Engineer: How does a nanobody cover a surface where hydrophobic side chains on helices lie beside loops with exposed polar backbone? That is the problem at this site on a HigA2-like helix-turn-helix domain-containing protein from Rhizobiaceae.

The target sequence is: MAKDPMLIGLIAKAHLYLEALTDGSGAAHTEVAKRLGVHGPDISRVLPMAFLSPRITEAILTGQQAADLTIAKLTRILGMPMSWQEQHALLSA

The starting nanobody is: QLQLVESGGGLVQAGGSMRLSCAASRNAYLPLVGWHRQAPGKQRELVAKIVGDETKYADSVKGRFTISRDNTKNTVYLQMNSLKVEDTAVYYCAAIEPANMYVYWGQGTQVTVSS

A model of the two together, with the target as the first chain:
Amino acid sequence: MAKDPMLIGLIAKAHLYLEALTDGSGAAHTEVAKRLGVHGPDISRVLPMAFLSPRITEAILTGQQAADLTIAKLTRILGMPMSWQEQHALLSA
Amino acid sequence: QLQLVESGGGLVQAGGSMRLSCAASRNAYLPLVGWHRQAPGKQRELVAKIVGDETKYADSVKGRFTISRDNTKNTVYLQMNSLKVEDTAVYYCAAIEPANMYVYWGQGTQVTVSS
């Protein structure tokens, strides 16, 4: 599969948001959104991408993700409680 | 709404050990759990976190503190060894709930390390 710039961009944003939310300051989503110049709901919508396993993340960053790996699929799956092993079963094939 | 309740804090002598517990109100997989602390007059800081299967520690506690979790009990632990006076702080449990991606905080538990 070729690299998907939109998926890659979302992963990068998600990790940035996670670091800002967990940097120790105790900042709420609204405070983080203001600091980063984004809307609060965008943080909640994007953040789940930070919880993809390192294996799936690396596959996306290198263009080796499964052909059916779409933003819609990721949004649906990452909204469910799911370990990295469960992610591999659903997203690597 | 997810609730987090810390316990296990108290007074301990320098060099001692203490284990903090954080019970979650819901039986759900939490993609991020962690511990933060706030010393008097200082900003709250990260101590340790678990993201998926990986752990991360603040440099000041590496080798002395261990974060773990027991998903069957919905509980997160912080084992603190070789405690120092500078570890004195209120310790807060934090977690992210996957349904809304909000960061939830406990009420905090006081840890006081005496010399």

Analyst: It has to bury nonpolar surface without stranding polar groups that would otherwise bond to water. All structures and binding effects here are computed predictions, not experimental measurements. Residues are numbered sequentially along each chain, not by an antibody scheme.

Engineer: What does V103->N, in the binder's CDR3, do?

Analyst: Predicted affinity falls sharply. V103 rests against target L21, and with asparagine there is no reliable model of the complex. Losing a hydrophobic contact may be more than this interface can bear, but there are no new contacts to check that against. The starting design remains the baseline.

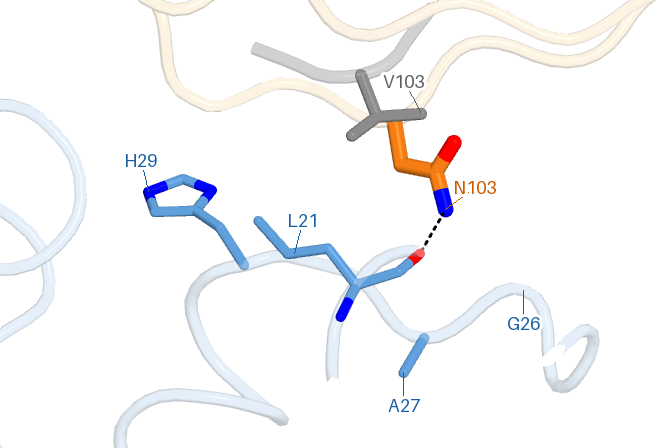
V103->N near target L21, G26, A27 and H29, with the old side chain gray, the new one orange and target residues blue. Here and below, any dashes link polar atoms that lie close in one sampled model; some don't hold up in repeat predictions, and the text doesn't count them.

Engineer: And L32->Y, in CDR1?

Analyst: The modelled interface improves. Leucine touches target L18 and F51, and tyrosine keeps both while also reaching T22. The larger aromatic side chain probably spans these helical residues more fully. Y32 joins the baseline.

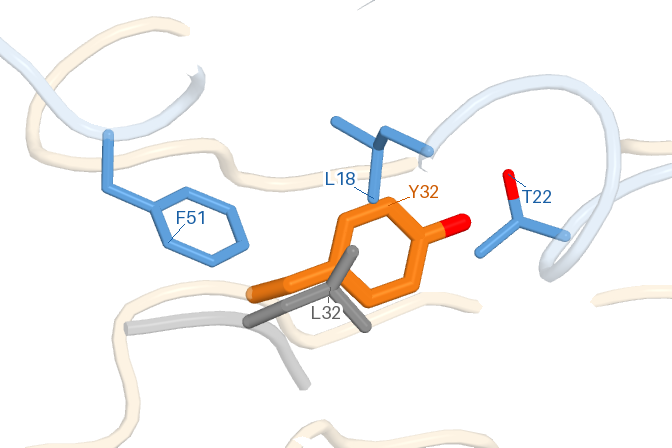
L32->Y beside target L18, T22 and F51.

Engineer: What about Y32->I at the same position?

Analyst: The predicted effect is strongly negative. Where tyrosine lies against target L18, T22 and F51, isoleucine leaves the binder without a dependable placement. Since leucine is accommodated here, hydrophobicity alone seems insufficient. Isoleucine branches next to the backbone and may have the wrong shape for this patch. Y32 stays.

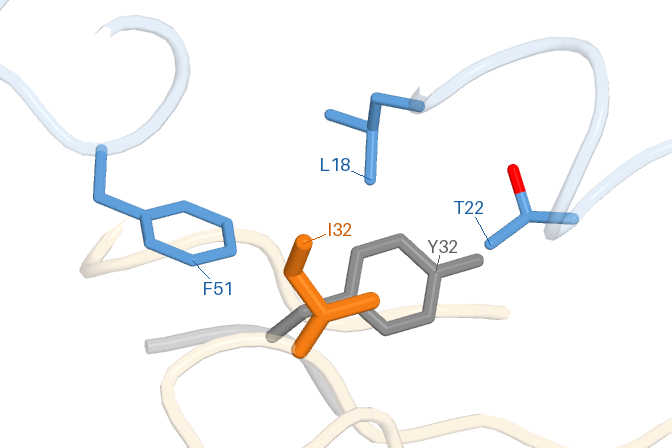
Y32->I with target L18, T22 and F51.

Engineer: How does V103->N fare with Y32 in place?

Analyst: Predicted affinity is about level, so the baseline keeps valine. Asparagine still touches target L21 and hydrogen bonds to the backbone of target L21, A27 and H29. Elsewhere, binder D53 gains a hydrogen bond to the backbone of target W84 and binder I96 reaches L47, while binder Y29 and H36 lose target M82 and T22, respectively. The new bonds may just repay the cost of taking an amide out of water. The contrast with its earlier result suggests that Y32 steadies the complex enough to tolerate this mutation.

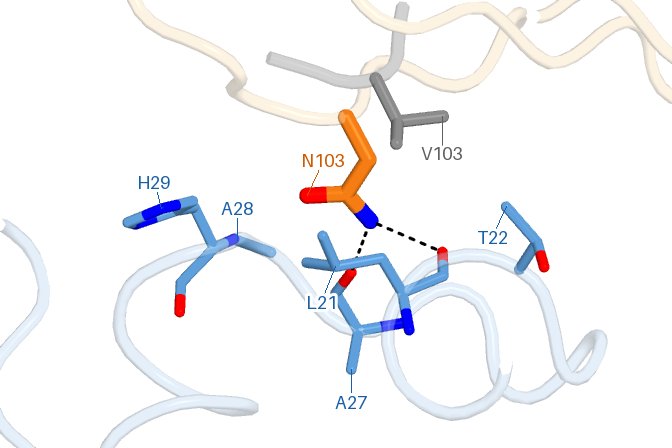
V103->N among target L21, T22, A27, A28 and H29.

Engineer: What happens with M101->K, in CDR3?

Analyst: The modelled interface deteriorates. Methionine lies across target S44, L47, P48 and F51. Lysine keeps S44, P48 and the hydrogen bond from its own backbone to target H29, but loses L47 and F51. Its charged tip is presumably a poor match for those hydrophobic side chains, despite its similar reach. M101 is retained.

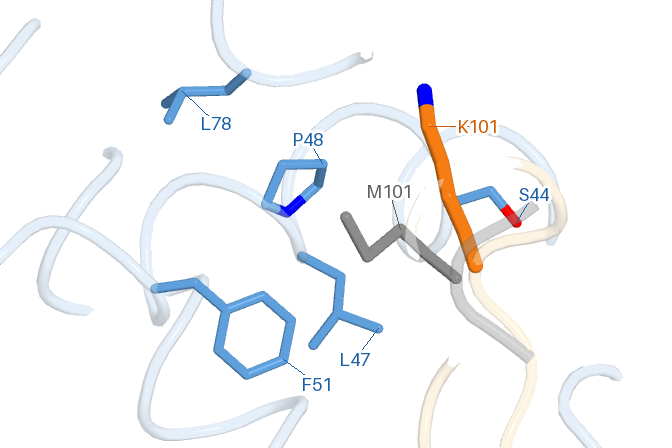
M101->K with target S44, L47, P48, F51 and L78.

Engineer: And the neighbouring mutation, N100->S?

Analyst: The predicted effect is neutral. Both asparagine and serine only graze target S44, so exchanging these small polar side chains seems to leave little to gain or lose. The baseline keeps N100.

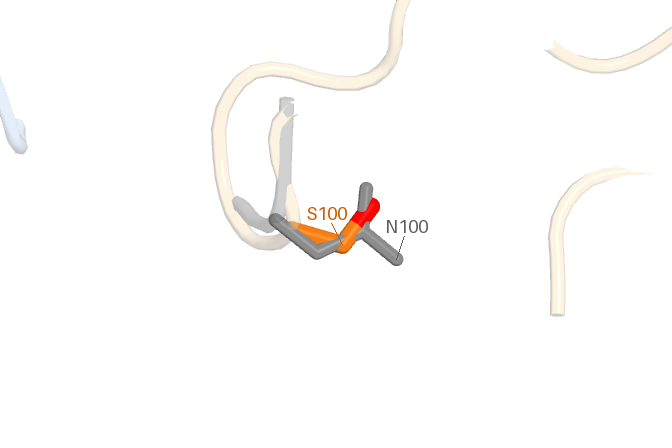
N100->S, with no target residue close enough to be drawn.

Engineer: What does I96->L do, earlier in CDR3?

Analyst: Predicted affinity falls. Isoleucine contacts target F51, and leucine touches both F51 and L47. However, binder M101 loses F51, binder H36 loses target T22, and binder E54 loses target W84. Moving the branch point may unsettle the surrounding fit, so that a local gain is paid for across the interface. I96 stays.

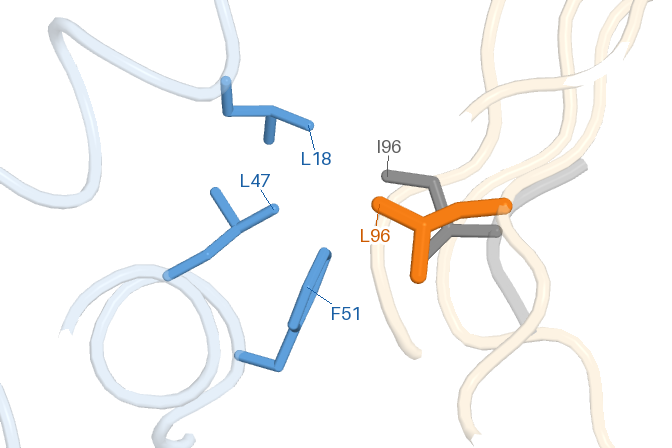
I96->L beside target L18, L47 and F51.

Engineer: How about P98->H in the same loop?

Analyst: The predicted effect is positive. Proline only brushes target G79 and P81, whereas histidine settles against G79, M80 and P81 and hydrogen bonds to the backbone of target L78. Its ring offers both a flat face and a hydrogen bond donor, which plausibly suits exposed backbone where a helix gives way to a loop. Binder I96 and W105 also gain target L47 and G24, while binder Y29 and H36 lose target M82 and T22. H98 is carried forward.

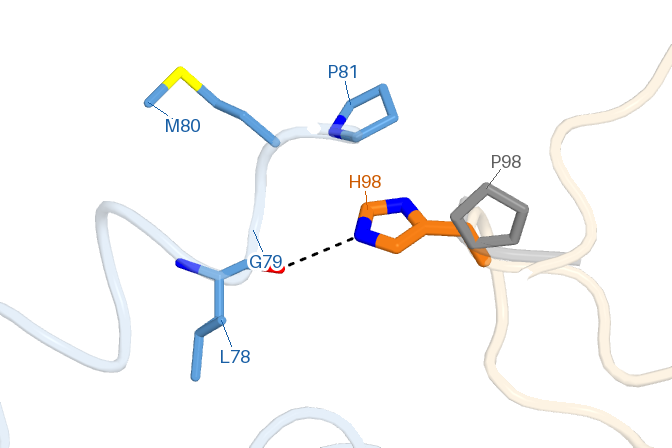
P98->H with target L78, G79, M80 and P81.

Engineer: What comes of Y102->N, also in CDR3?

Analyst: Predicted affinity hardly moves. Tyrosine leans on target H29, which asparagine scarcely reaches. Binder K49 gains a salt bridge with target E19, and the backbone of binder N100 loses a hydrogen bond to target S44. Either the ring contributes little or these changes offset one another. Y102 remains.

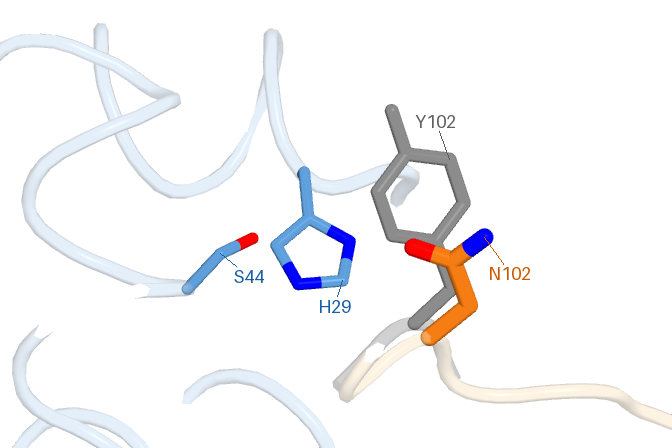
Y102->N near target H29 and S44.

Engineer: And H98->I?

Analyst: This mutation has a negative predicted effect. Isoleucine still touches target G79 and M80, but gives up P81 and cannot make the side chain hydrogen bond to L78. A new bond from binder D53 to the backbone of target W84 apparently does not compensate. That suggests histidine supplies more than bulk, and it stays.

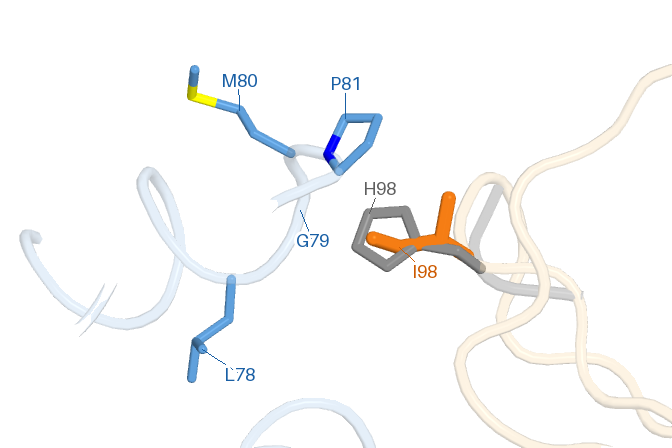
H98->I with target L78, G79, M80 and P81.

Engineer: What about E54->H/I96->E, changing CDR2 and CDR3 together?

Analyst: The modelled interface deteriorates severely. In the baseline, binder E54 touches target W84 and binder I96 sits against target L47 and F51, but the variant has no trustworthy bound arrangement. Burying a carboxylate against that hydrophobic pair is a likely cause, although neither mutation is seen alone. Both are left behind.

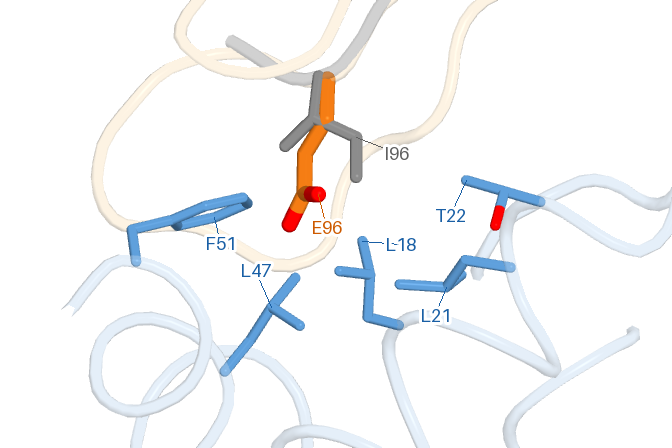
I96->E, with the variant laid onto the earlier design's pose, near target L18, L21, T22, L47 and F51.

Engineer: And the pair E54->Y/H98->I?

Analyst: Predicted affinity falls, and the baseline is unchanged. Tyrosine contacts target W84, as glutamate does. Isoleucine loses the hydrogen bond to target L78 and only skims the stretch from L78 to P81, though binder Y32 picks up target L18. Because H98->I is unfavorable alone, it could account for the decline, and tyrosine does not rescue it.

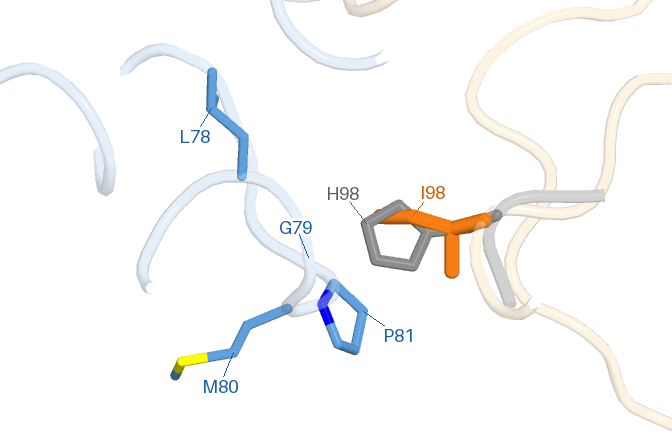
H98->I in the paired variant, beside target L78, G79, M80 and P81.

Engineer: What does D53->L do in CDR2?

Analyst: The predicted effect is negative. Aspartate and leucine both lie against target W84, and binder H36 loses its contact with target G24. Leucine might look like a natural partner for tryptophan, but it finds no additional partner, and the local contacts do not explain the decline. D53 is kept.

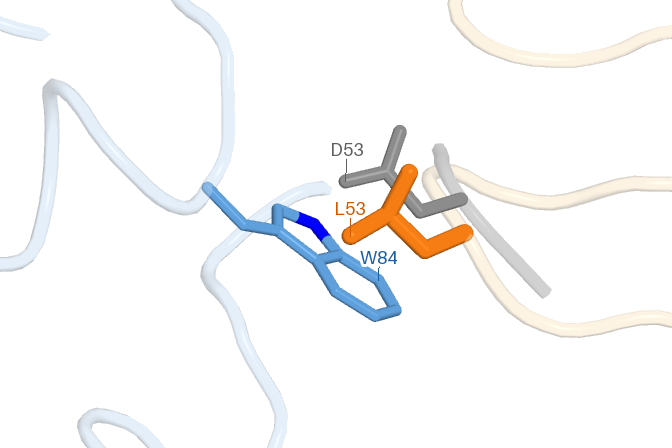
D53->L next to target W84.

Engineer: How does Y29->F/V103->N fare, in CDR1 and CDR3?

Analyst: Predicted affinity rises, and both mutations enter the baseline. Phenylalanine keeps tyrosine's contact with target P81 but loses its hydrogen bond to the backbone of target M82. N103 touches target L21, as valine does, and adds hydrogen bonds to the backbone of target L21, A27 and H29. Binder I96 also reaches L21. The amide may help secure that target loop, but the credit cannot be divided: Y29->F is never seen alone, and the single V103->N variants both lack H98.

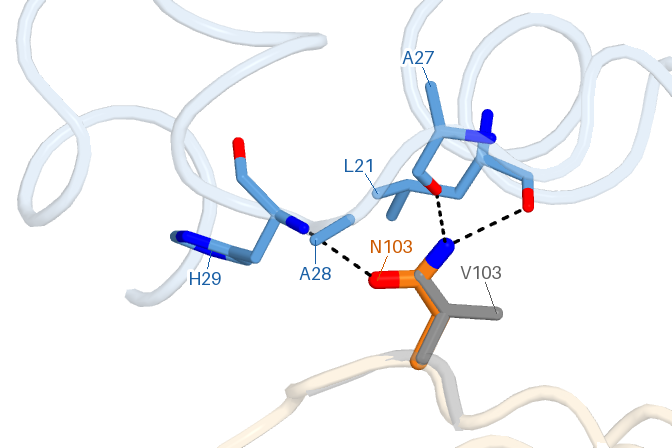
V103->N in the paired variant, with target L21, A27, A28 and H29.

Engineer: What about V51->L in the binder's CDR2?

Analyst: The modelled interface is about as good as before. Valine touches target F51, and leucine adds target L18, but binder Y32 loses its own contact with F51. The two binder side chains may be competing for the same surface. The baseline keeps V51.

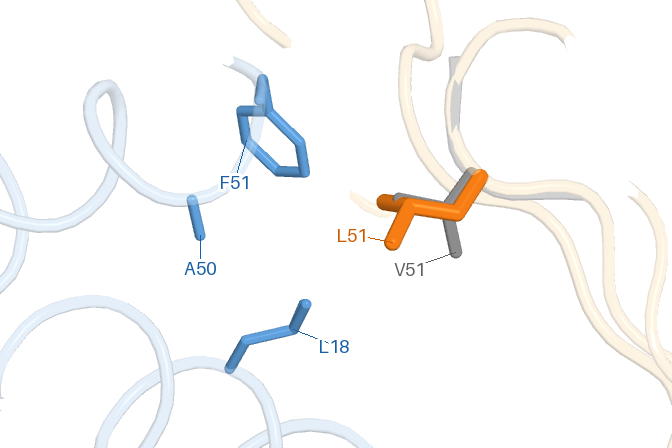
Binder V51->L near target L18, A50 and F51.

Engineer: And D53->F?

Analyst: The modelled interface deteriorates. Phenylalanine keeps aspartate's contact with target W84 and adds S83, and binder Y32 gains target L18, so the contacts alone do not account for it. With leucine also unfavorable, one inference is that this position stays partly exposed to water and prefers a small polar group. D53 stays.

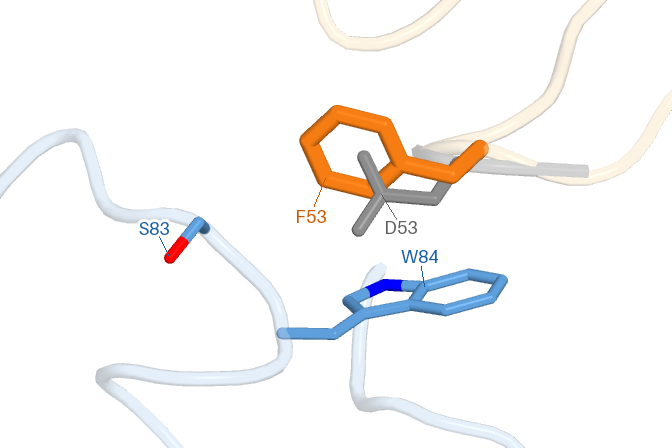
D53->F beside target S83 and W84.

Engineer: What happens with E54->D, next door?

Analyst: Predicted affinity is essentially unchanged. Both acids touch target W84, so shortening the side chain while keeping its charge seems to matter little. E54 remains.

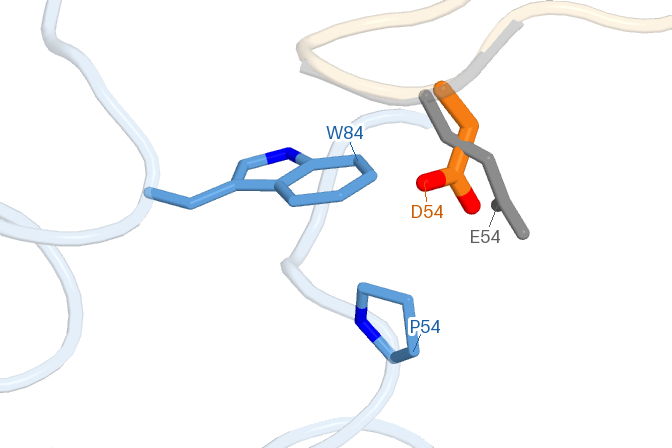
Binder E54->D near target P54 and W84.

Engineer: And Y32->N, back in CDR1?

Analyst: Predicted affinity falls steeply. Tyrosine contacts target T22 and F51 in this baseline. Asparagine keeps only F51, and binder W105 loses T22 as well. A short polar amide probably cannot cover this patch as tyrosine or even leucine can. Y32 is retained.

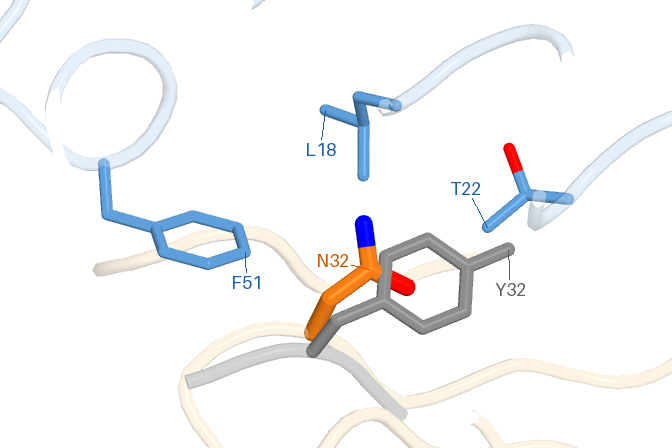
Y32->N with target L18, T22 and F51.

Engineer: Which design ranks highest overall?

Analyst: The one carrying Y29->F/L32->Y/P98->H/V103->N. Its modelled interface is far better than the starting one and is predicted with confidence.

Its sequence is: QLQLVESGGGLVQAGGSMRLSCAASRNAFLPYVGWHRQAPGKQRELVAKIVGDETKYADSVKGRFTISRDNTKNTVYLQMNSLKVEDTAVYYCAAIEHANMYNYWGQGTQVTVSS

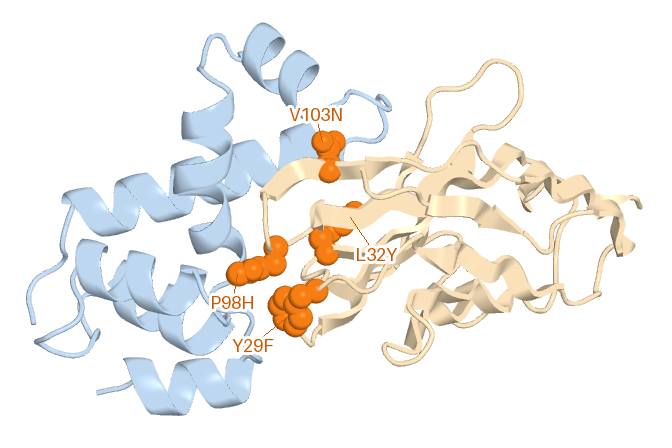
The whole final complex, with the target pale blue, the binder pale orange and side chains that differ from the start as orange spheres.

Engineer: So what does this target want from a binder?

Analyst: The predictions favor a closely fitted hydrophobic centre around target F51. That means a large aromatic residue at binder 32, with tyrosine bridging target T22 and F51, isoleucine at 96 against target L21, L47 and F51, and methionine at 101 across target L47, P48 and F51. Binder P31 and V51 complete that cover.

Around the centre, they favor side chains that hydrogen bond to target backbone. Histidine at binder 98 reaches target L78. Asparagine at 103 reaches target L21, A27 and H29, though it comes out ahead only when paired with binder F29, with Y32 and H98 already present. Near target W84, aspartate is preferred at binder 53, while binder 51, 54, 100 and 102 tolerate the single mutations seen there.

They disfavor isoleucine or asparagine at 32, leucine at 96, isoleucine at 98 and large hydrophobic residues at 53. Charge in the centre also looks best avoided, judging from lysine at 101 and, less certainly, glutamate at 96. An extra contact is not enough to raise predicted affinity, particularly when neighbouring residues lose theirs.